# Substitutions in a minibinder against a Thermoprotei PUA domain-containing protein

The target was a PUA domain-containing protein from Thermoprotei, possibly a single domain of it. Its site centred on a helix with exposed hydrophobic and aromatic side chains, bordered by strands, loops and several charged residues.

Target sequence: MQIKREKPSKFELIQLKSVIAYQFGKEAVESIFKSNNSIEVSRYSTGRIRTVYINGEEALYFNPKIGLFSLSMYGASLIFPSIPKETKRIAVITEVFENYTKKTLLAPAVAWSTNDIRDGDEVFIVNENGELLALGKALLCHEEIKKIKRGKVALIKRKR

Starting binder, 69 residues: DDERRRRRRRRRERDREQAKVGMDVLVEDVMELPMSEKEAKKLLREFLKQFPFTDVFKEALRELLKMLK

Co-folded model of the target and the binder:
């Protein structure tokens, strides 16, 4: 099975940097577009970018429903060390999450969250020390996460 | 009701802040390339066509396009 991959045009590269800065911050652009990184894309039949590959591995996926990119776990690992520590994080209690199999993150599993989270945001799910465990989509804002004692806080989209 | 309206307004304000970050990166790259204003306008029009962004980001791109006359 082959997926056609090719280098993005000069203009597409500029567009990708702008969208990534918008979604994930300027620091993410610096991590992804390092001079040593090889950048390729695959496309939909329309010619629009579908998947962004960094060093031969899938890093970002275009989501046509929302018109933005989502991260693979590899993509997240590239940008996570570079973005500010107070950015889009929900920390889980380590022992609770260790064998966690549910698709939704429940309030009792949450240790803390960063104050920038809004409902619908893509979030980094981390251990109590801030190390990346998973990717999720917030169902509640930070203030609601702080108050809630029971119920769903986020969808778990990807985990290792 | 009023809480929902306040949450939507805060979301729009944060979306505008994020759009500014994306626009600043875009402008830096466009200004460093040896391209005409005509080529820059074409790039921005193609950008609007290729990525179905939020209304806030699209509005920011359209304003940038006006500035590049």
């Amino acid at each position: 099975m082959q997926i056609k991959r090719e280098k993005p045009s000069k203009f597409e590269l500029i567009q990708l940097k702008s969208v990534i800065a918008y979604q994930f911050g300027k620091e993410a652009v610096e991590s992804i577009f390092k001079s040593n990184n090889s950048i390729e894309v695959s496309r939909y039949s329309t010619g629009r970018i579908r998947t962004v590959y960094i060093n031969g591995e899938e890093a970002l996926y275009f989501n046509p429903k929302i018109g933005l990119f989502s991260l693979s776990m590899y993509g997240a690992s590239l940008i996570f060390p570079s973005i500010p520590k107070e950015t889009k994080r929900i920390a889980v209690i380590t022992e609770v999450f260790e064998n966690y199999t549910k698709k939704t993150l429940l309030a009792p599993a949450v240790a803390w969250s960063t104050n920038d989270i809004r409902d619908g945001d893509e979030v980094f799910i981390v251990n109590e020390n801030g190390e990346l465990l998973a990717l999720g989509k917030a169902l509640l804002c930070h203030e609601e996460i702080k108050k809630i004692k029971r119920g769903k806080v986020a969808l778990i989209k990807r985990k290792r | 009701d009023d809480e929902r309206r306040r949450r939507r307004r805060r979301r729009r304000e944060r979306d505008r802040e994020q759009a500014k970050v994306g626009m600043d990166v875009l402008v830096e790259d466009v200004m460093e390339l040896p391209m005409s204003e005509k080529e820059a306008k074409k790039l921005l029009r193609e950008f609007l066509k290729q990525f179905p962004f939020t209304d806030v980001f699209k509005e920011a791109l359209r304003e940038l396009l006006k500035m590049l006359k």

All structures and binding changes here were predicted by computer, not measured in the lab. Each mutant was made from the best design so far and compared with it, and a substitution was carried forward only where stated.

## F47Y

Binder F47, in helix 2, rested against target Q15, S18 and V19. Taken alone, F47Y was predicted to bind less tightly than the starting design. The mutant could not be placed confidently on the target, so its contacts were unknown. The added hydroxyl may have lacked room or a hydrogen-bond partner.

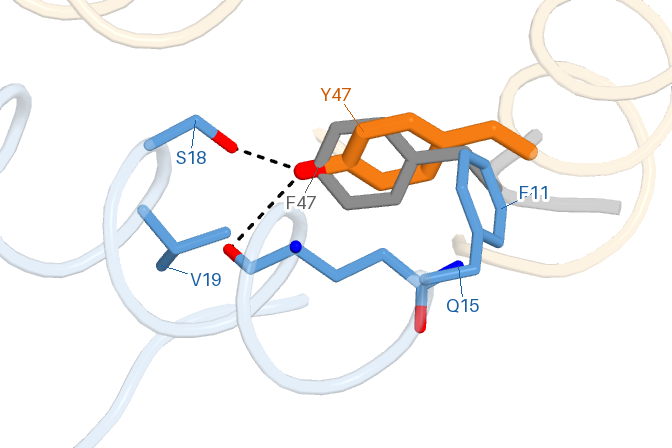
Binder F47Y, with the old side chain in gray, the new one in orange, and target F11, Q15, S18 and V19 in blue. The close-ups each come from a single predicted structure, whose polar contacts are dashed; the discussion ignores those that don't recur across predictions.

## Q18I

In binder helix 1, Q18 lay against target Y22 and hydrogen-bonded to its backbone. With Q18I present, the binder's hold was expected to loosen. No reliable arrangement of the complex emerged. An isoleucine side chain cannot form that hydrogen bond, which plausibly accounted for the loss.

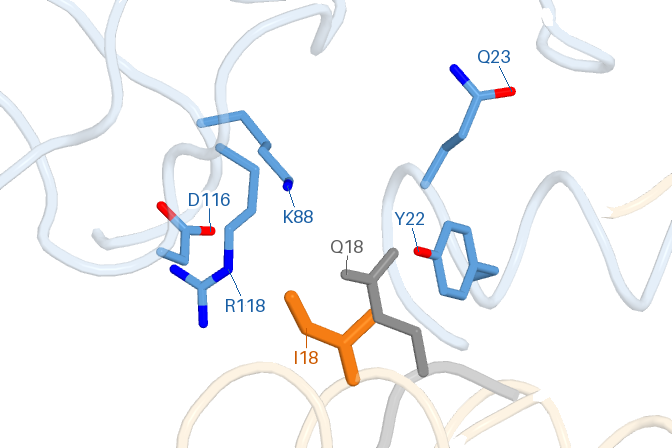
Binder Q18I, shown with target Y22, Q23 and R118.

## D29K

Binder D29, further along helix 1, contacted target I14. Engineered into the starting design, D29K weakened predicted binding. The binding mode became uncertain, perhaps because reversing the charge put a lysine near the target's positively charged K17.

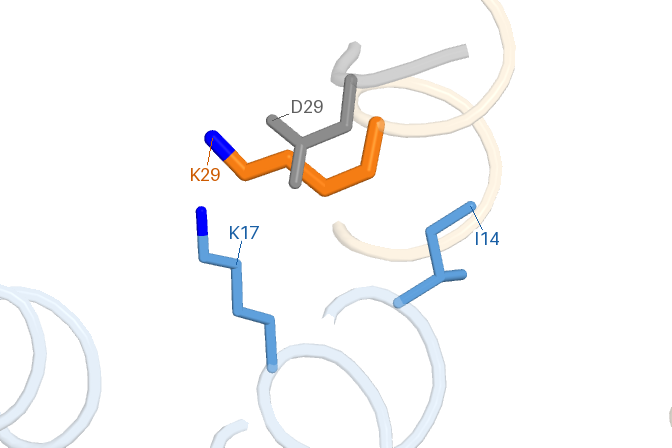
Binder D29K beside target I14 and K17.

## A19F

A19F enlarged a small side chain in binder helix 1 that touched target Y22. Its computed effect was to reduce target engagement. The model gave no dependable contacts, but a phenyl ring may have been too bulky for a space that suited a methyl group.

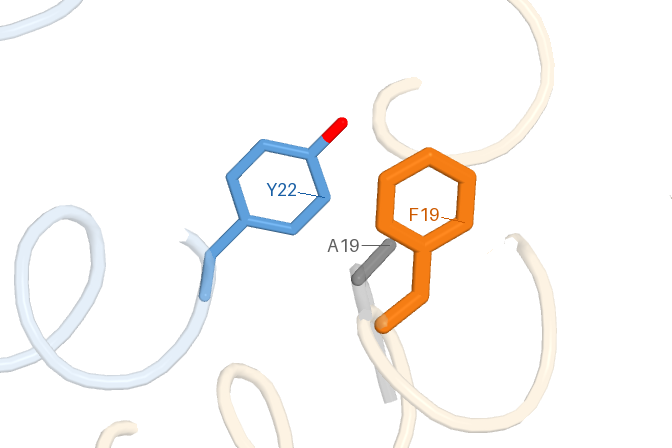
Binder A19F next to target Y22.

## Q50Y

Binder Q50, in helix 2, made a backbone hydrogen bond with target R48. On its own, Q50Y was predicted to bind less tightly than the starting design. Its placement was unreliable. A backbone bond need not depend on the side chain, so the earlier contact did not explain the result.

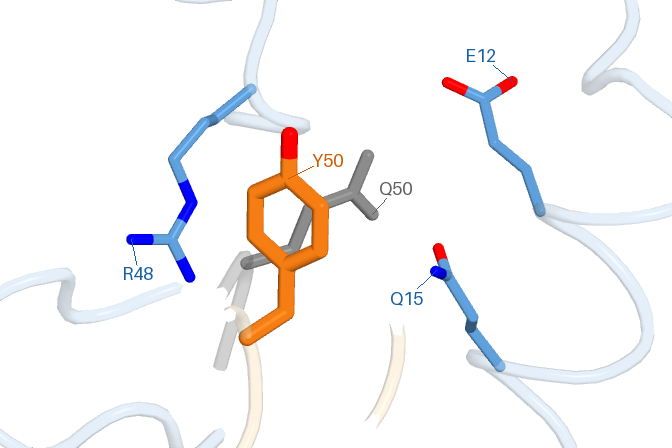
Binder Q50Y with target E12, Q15 and R48.

## F51Y

Binder F51, in the loop after helix 2, sat against target Q15 and F62. With F51Y in place, the binder's hold was expected to tighten, and this became the best design so far.

Tyrosine kept both contacts, while binder F47 gained target F11, binder T54 gained target L68, and binder F57 gained target V19. Keeping the ring while adding a hydroxyl may have settled the surrounding region more closely, although no hydrogen bond from that hydroxyl was identified.

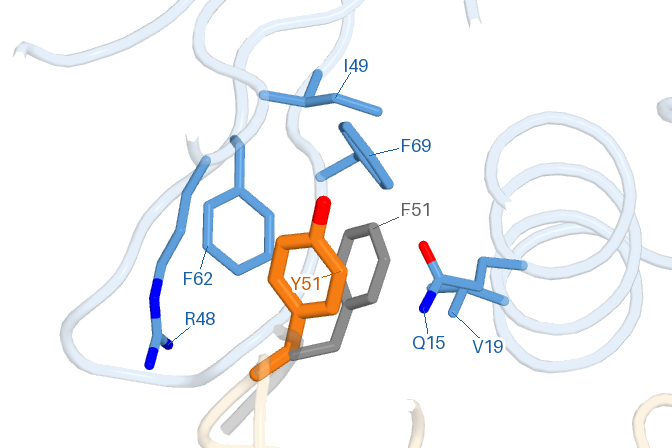
Binder F51Y among target Q15, V19, F62 and F69.

## F57Q

Binder F57, in helix 3, now covered target S18, V19 and Y22. Introduced into the best design so far, F57Q sharply weakened modelled binding. The complex had no trustworthy geometry. A flexible, polar glutamine was probably a poor replacement for a ring lying against valine and tyrosine.

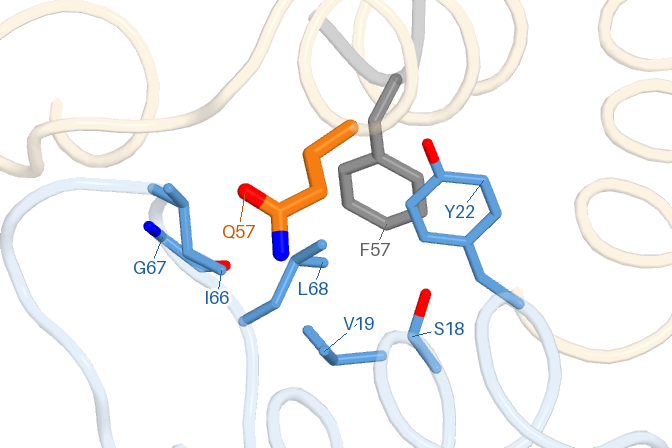
Binder F57Q laid onto the earlier design's pose, with target S18, V19 and Y22.

## G22A

Binder G22, in helix 1, formed a backbone hydrogen bond with target S18. G22A left predicted engagement about the same, and glycine was retained. The alanine touched target Y22, but the hydrogen bond was no longer seen, and binder V21 lost contact with target A21. The gain and losses may have cancelled out.

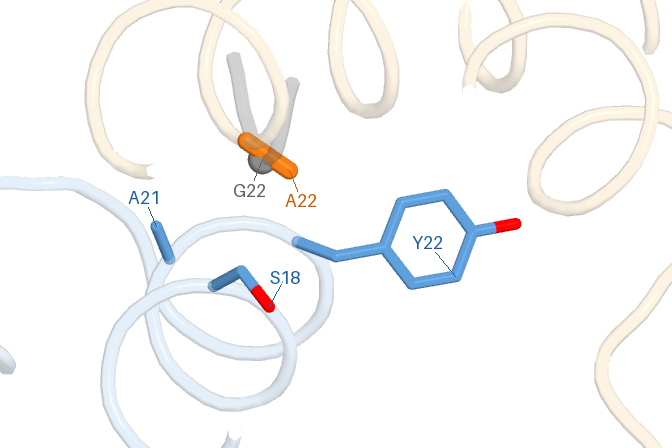
Binder G22A alongside target S18, A21 and Y22.

## L33N

Binder L33, in the loop after helix 1, leaned on target K10 and I14. As a single further change, L33N was predicted to bind more tightly than the best design so far, and it was kept alongside F51Y.

The asparagine only grazed target I14, but contacts shifted elsewhere. Binder K42 met target F11 and binder L43 met target I14, while binder F47 and T54 lost their recently gained contacts. Binder R10 replaced R14 as the like charge near target R118. Asparagine often suits turns and may have let helix 2 reseat, though these mixed changes gave no clear explanation.

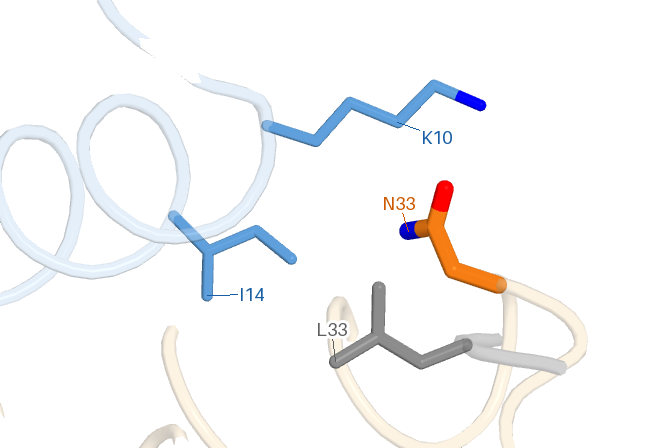
Binder L33N near target K10 and I14.

## L26V

Binder L26, in helix 1, pressed against target S18. With L26V present, the hold was expected to loosen greatly. Valine only brushed target I14 and S18, although binder V25 gained target S18 and binder D29 formed a salt bridge with target K17. Those additions apparently could not make up for valine's shorter reach and lower helix propensity.

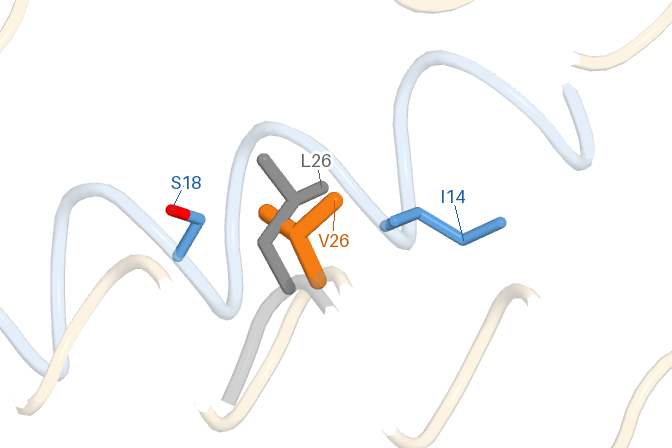
Binder L26V with target I14 and S18.

## Y51H

In the best design so far, binder Y51 nestled against target V19, F62 and F69. Engineered into that design, Y51H greatly weakened predicted binding. The model could not settle on a bound position. Histidine is aromatic, but was probably too small and polar for this hydrophobic patch.

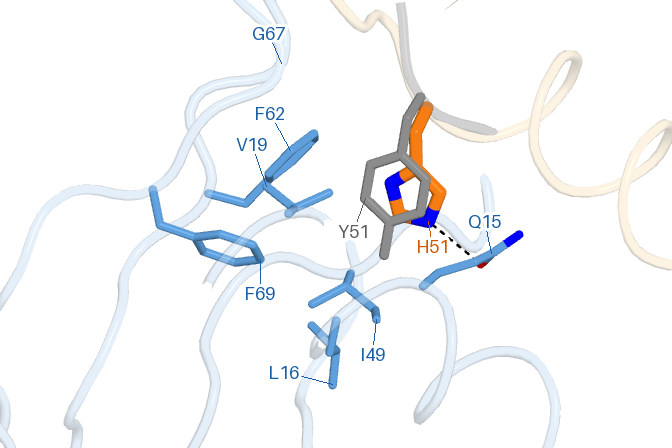
Binder Y51H amid target Q15, V19, F62 and F69.

## Y51M

Y51M replaced the same binder tyrosine, on target V19, F62 and F69, with a flexible nonpolar side chain. The computed effect was a large drop in engagement. No contacts could be assigned with confidence. Hydrophobicity alone seemed insufficient, suggesting that the broad, flat ring mattered.

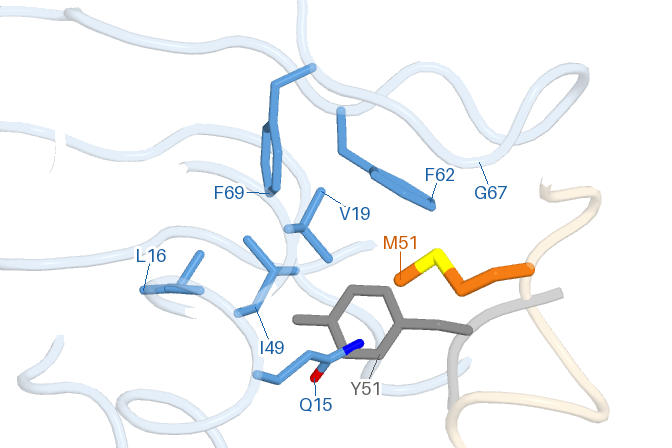
Binder Y51M with target V19, I49, F62 and F69.

## E46R

Binder E46, in helix 2, made only glancing contact with target F11 and Q15. Taken alone, E46R was predicted to bind far less tightly than the best design so far. Its docking was uncertain, and the faint original contacts did not explain so large a loss. The charge reversal may have disturbed a binder helix already rich in lysine and arginine.

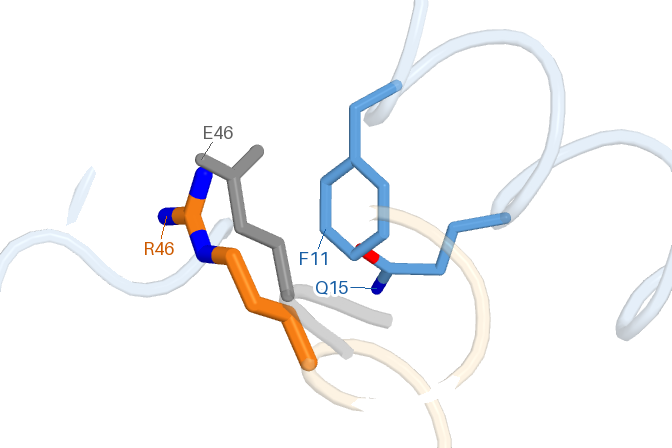
Binder E46R beside target F11 and Q15.

## Y51E

Y51E put an acid where binder Y51 met target V19, F62 and F69. With this substitution, the hold was expected to loosen severely. No convincing complex resulted. Glutamate removed the ring and probably carried a high cost for shedding water among nonpolar neighbours.

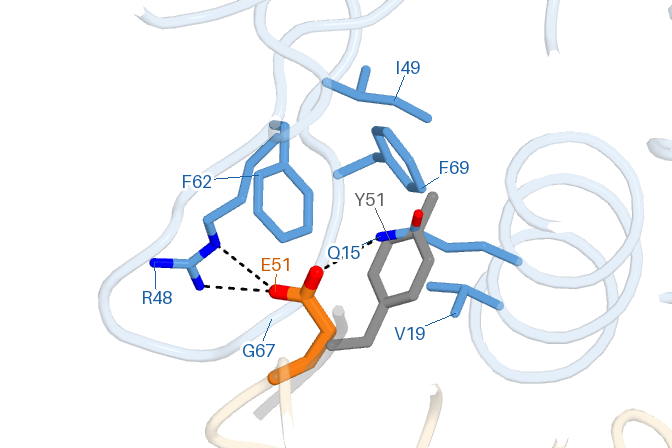
Binder Y51E among target V19, R48, F62 and F69.

## L26T

L26T exchanged the binder leucine that touched target S18 for a small polar residue. Built into the best design so far, it weakened modelled binding by a wide margin. The binder's position was left in doubt. Threonine, like valine, is short and branched at the beta carbon, so both results pointed to a preference for leucine's length and ease of forming a helix.

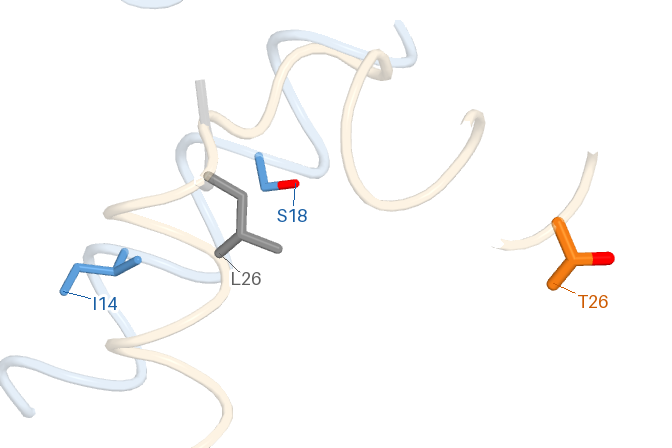
Binder L26T laid onto the earlier design's pose, with target I14 and S18.

## L43W

Binder L43, in helix 2, fitted against target F11 and I14 and made a backbone hydrogen bond with target Q15. L43W reduced predicted engagement steeply. The new contacts could not be read reliably, but the much larger indole probably crowded a closely fitted spot.

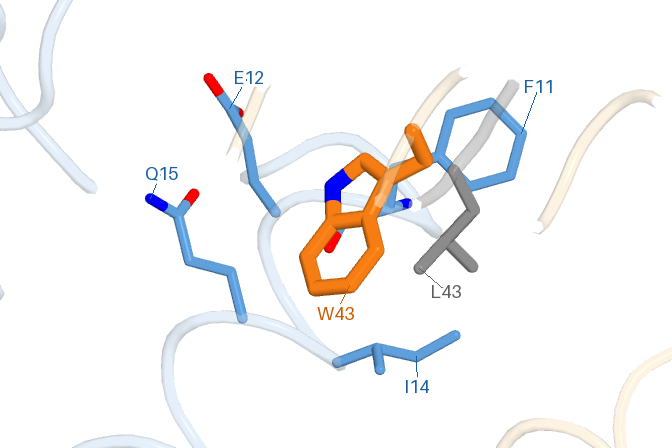
Binder L43W with target F11, E12, I14 and Q15.

## D29E

Binder D29 still lay against target I14, and D29E lengthened it by one methylene without changing its charge. This mutant was predicted to bind more tightly than the best design so far, and it was carried forward.

Glutamate retained target I14 and also reached target K17, both lying against it and forming a salt bridge. Binder N33 gained fuller contact with target I14. The extra length probably brought the acid within comfortable range of the lysine, an interpretation that also fitted the predicted loss with D29K.

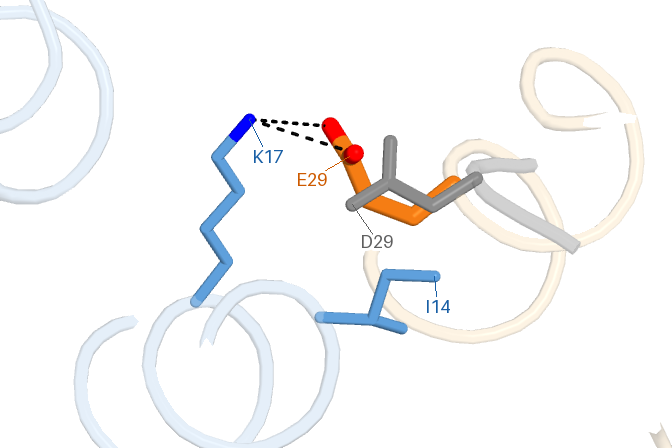
Binder D29E beside target I14 and K17.

## The final design: F51Y, L33N and D29E

The best design overall combined these three substitutions. Its predicted binding was far better than that of the start, and its interface was modelled with confidence.

Final sequence: DDERRRRRRRRRERDREQAKVGMDVLVEEVMENPMSEKEAKKLLREFLKQYPFTDVFKEALRELLKMLK

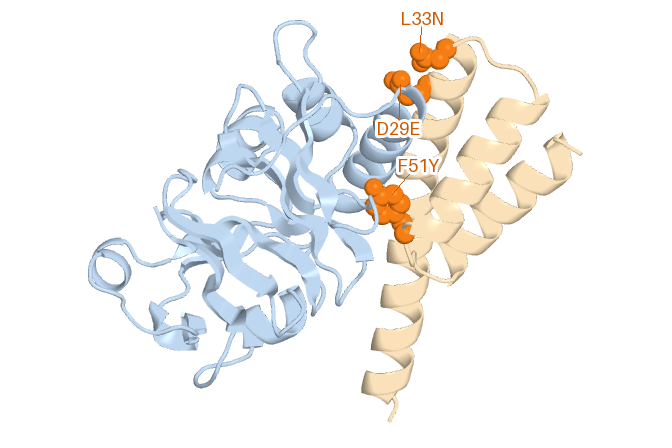
The whole final complex, with the target in pale blue, the binder in pale orange, and the substituted side chains N33, E29 and Y51 as orange spheres.

## What this target wants from a binder

The predictions favored a closely fitted hydrophobic core. Binder position 51 did best as tyrosine, against target V19, F62 and F69. Phenylalanine was preferred at binder 47, over target Q15, S18 and V19, and at binder 57, beside target Y22. Leucine suited binder 26, at target S18, and binder 43, at target F11 and I14.

Around that core, the models favored glutamine at binder 18 for the backbone of target Y22, small residues at binder 19 and 22, asparagine in the loop at binder 33, and glutamate at binder 29 to pair with target K17. The final model also had salt bridges from binder R7, R11, R14 and E28 to target E144, D119, D121 and K26, respectively, though no mutant tested them.

On the binder, the predictions argued against short beta-branched residues at 26, large aromatics at 19 or 43, histidine, methionine or glutamate at 51, glutamine at 57, and positive charge at 29 or 46. Even a conservative change depended on its surroundings: tyrosine improved predicted binding in place of F51 but reduced it in place of F47, and it was also disfavored at binder 50.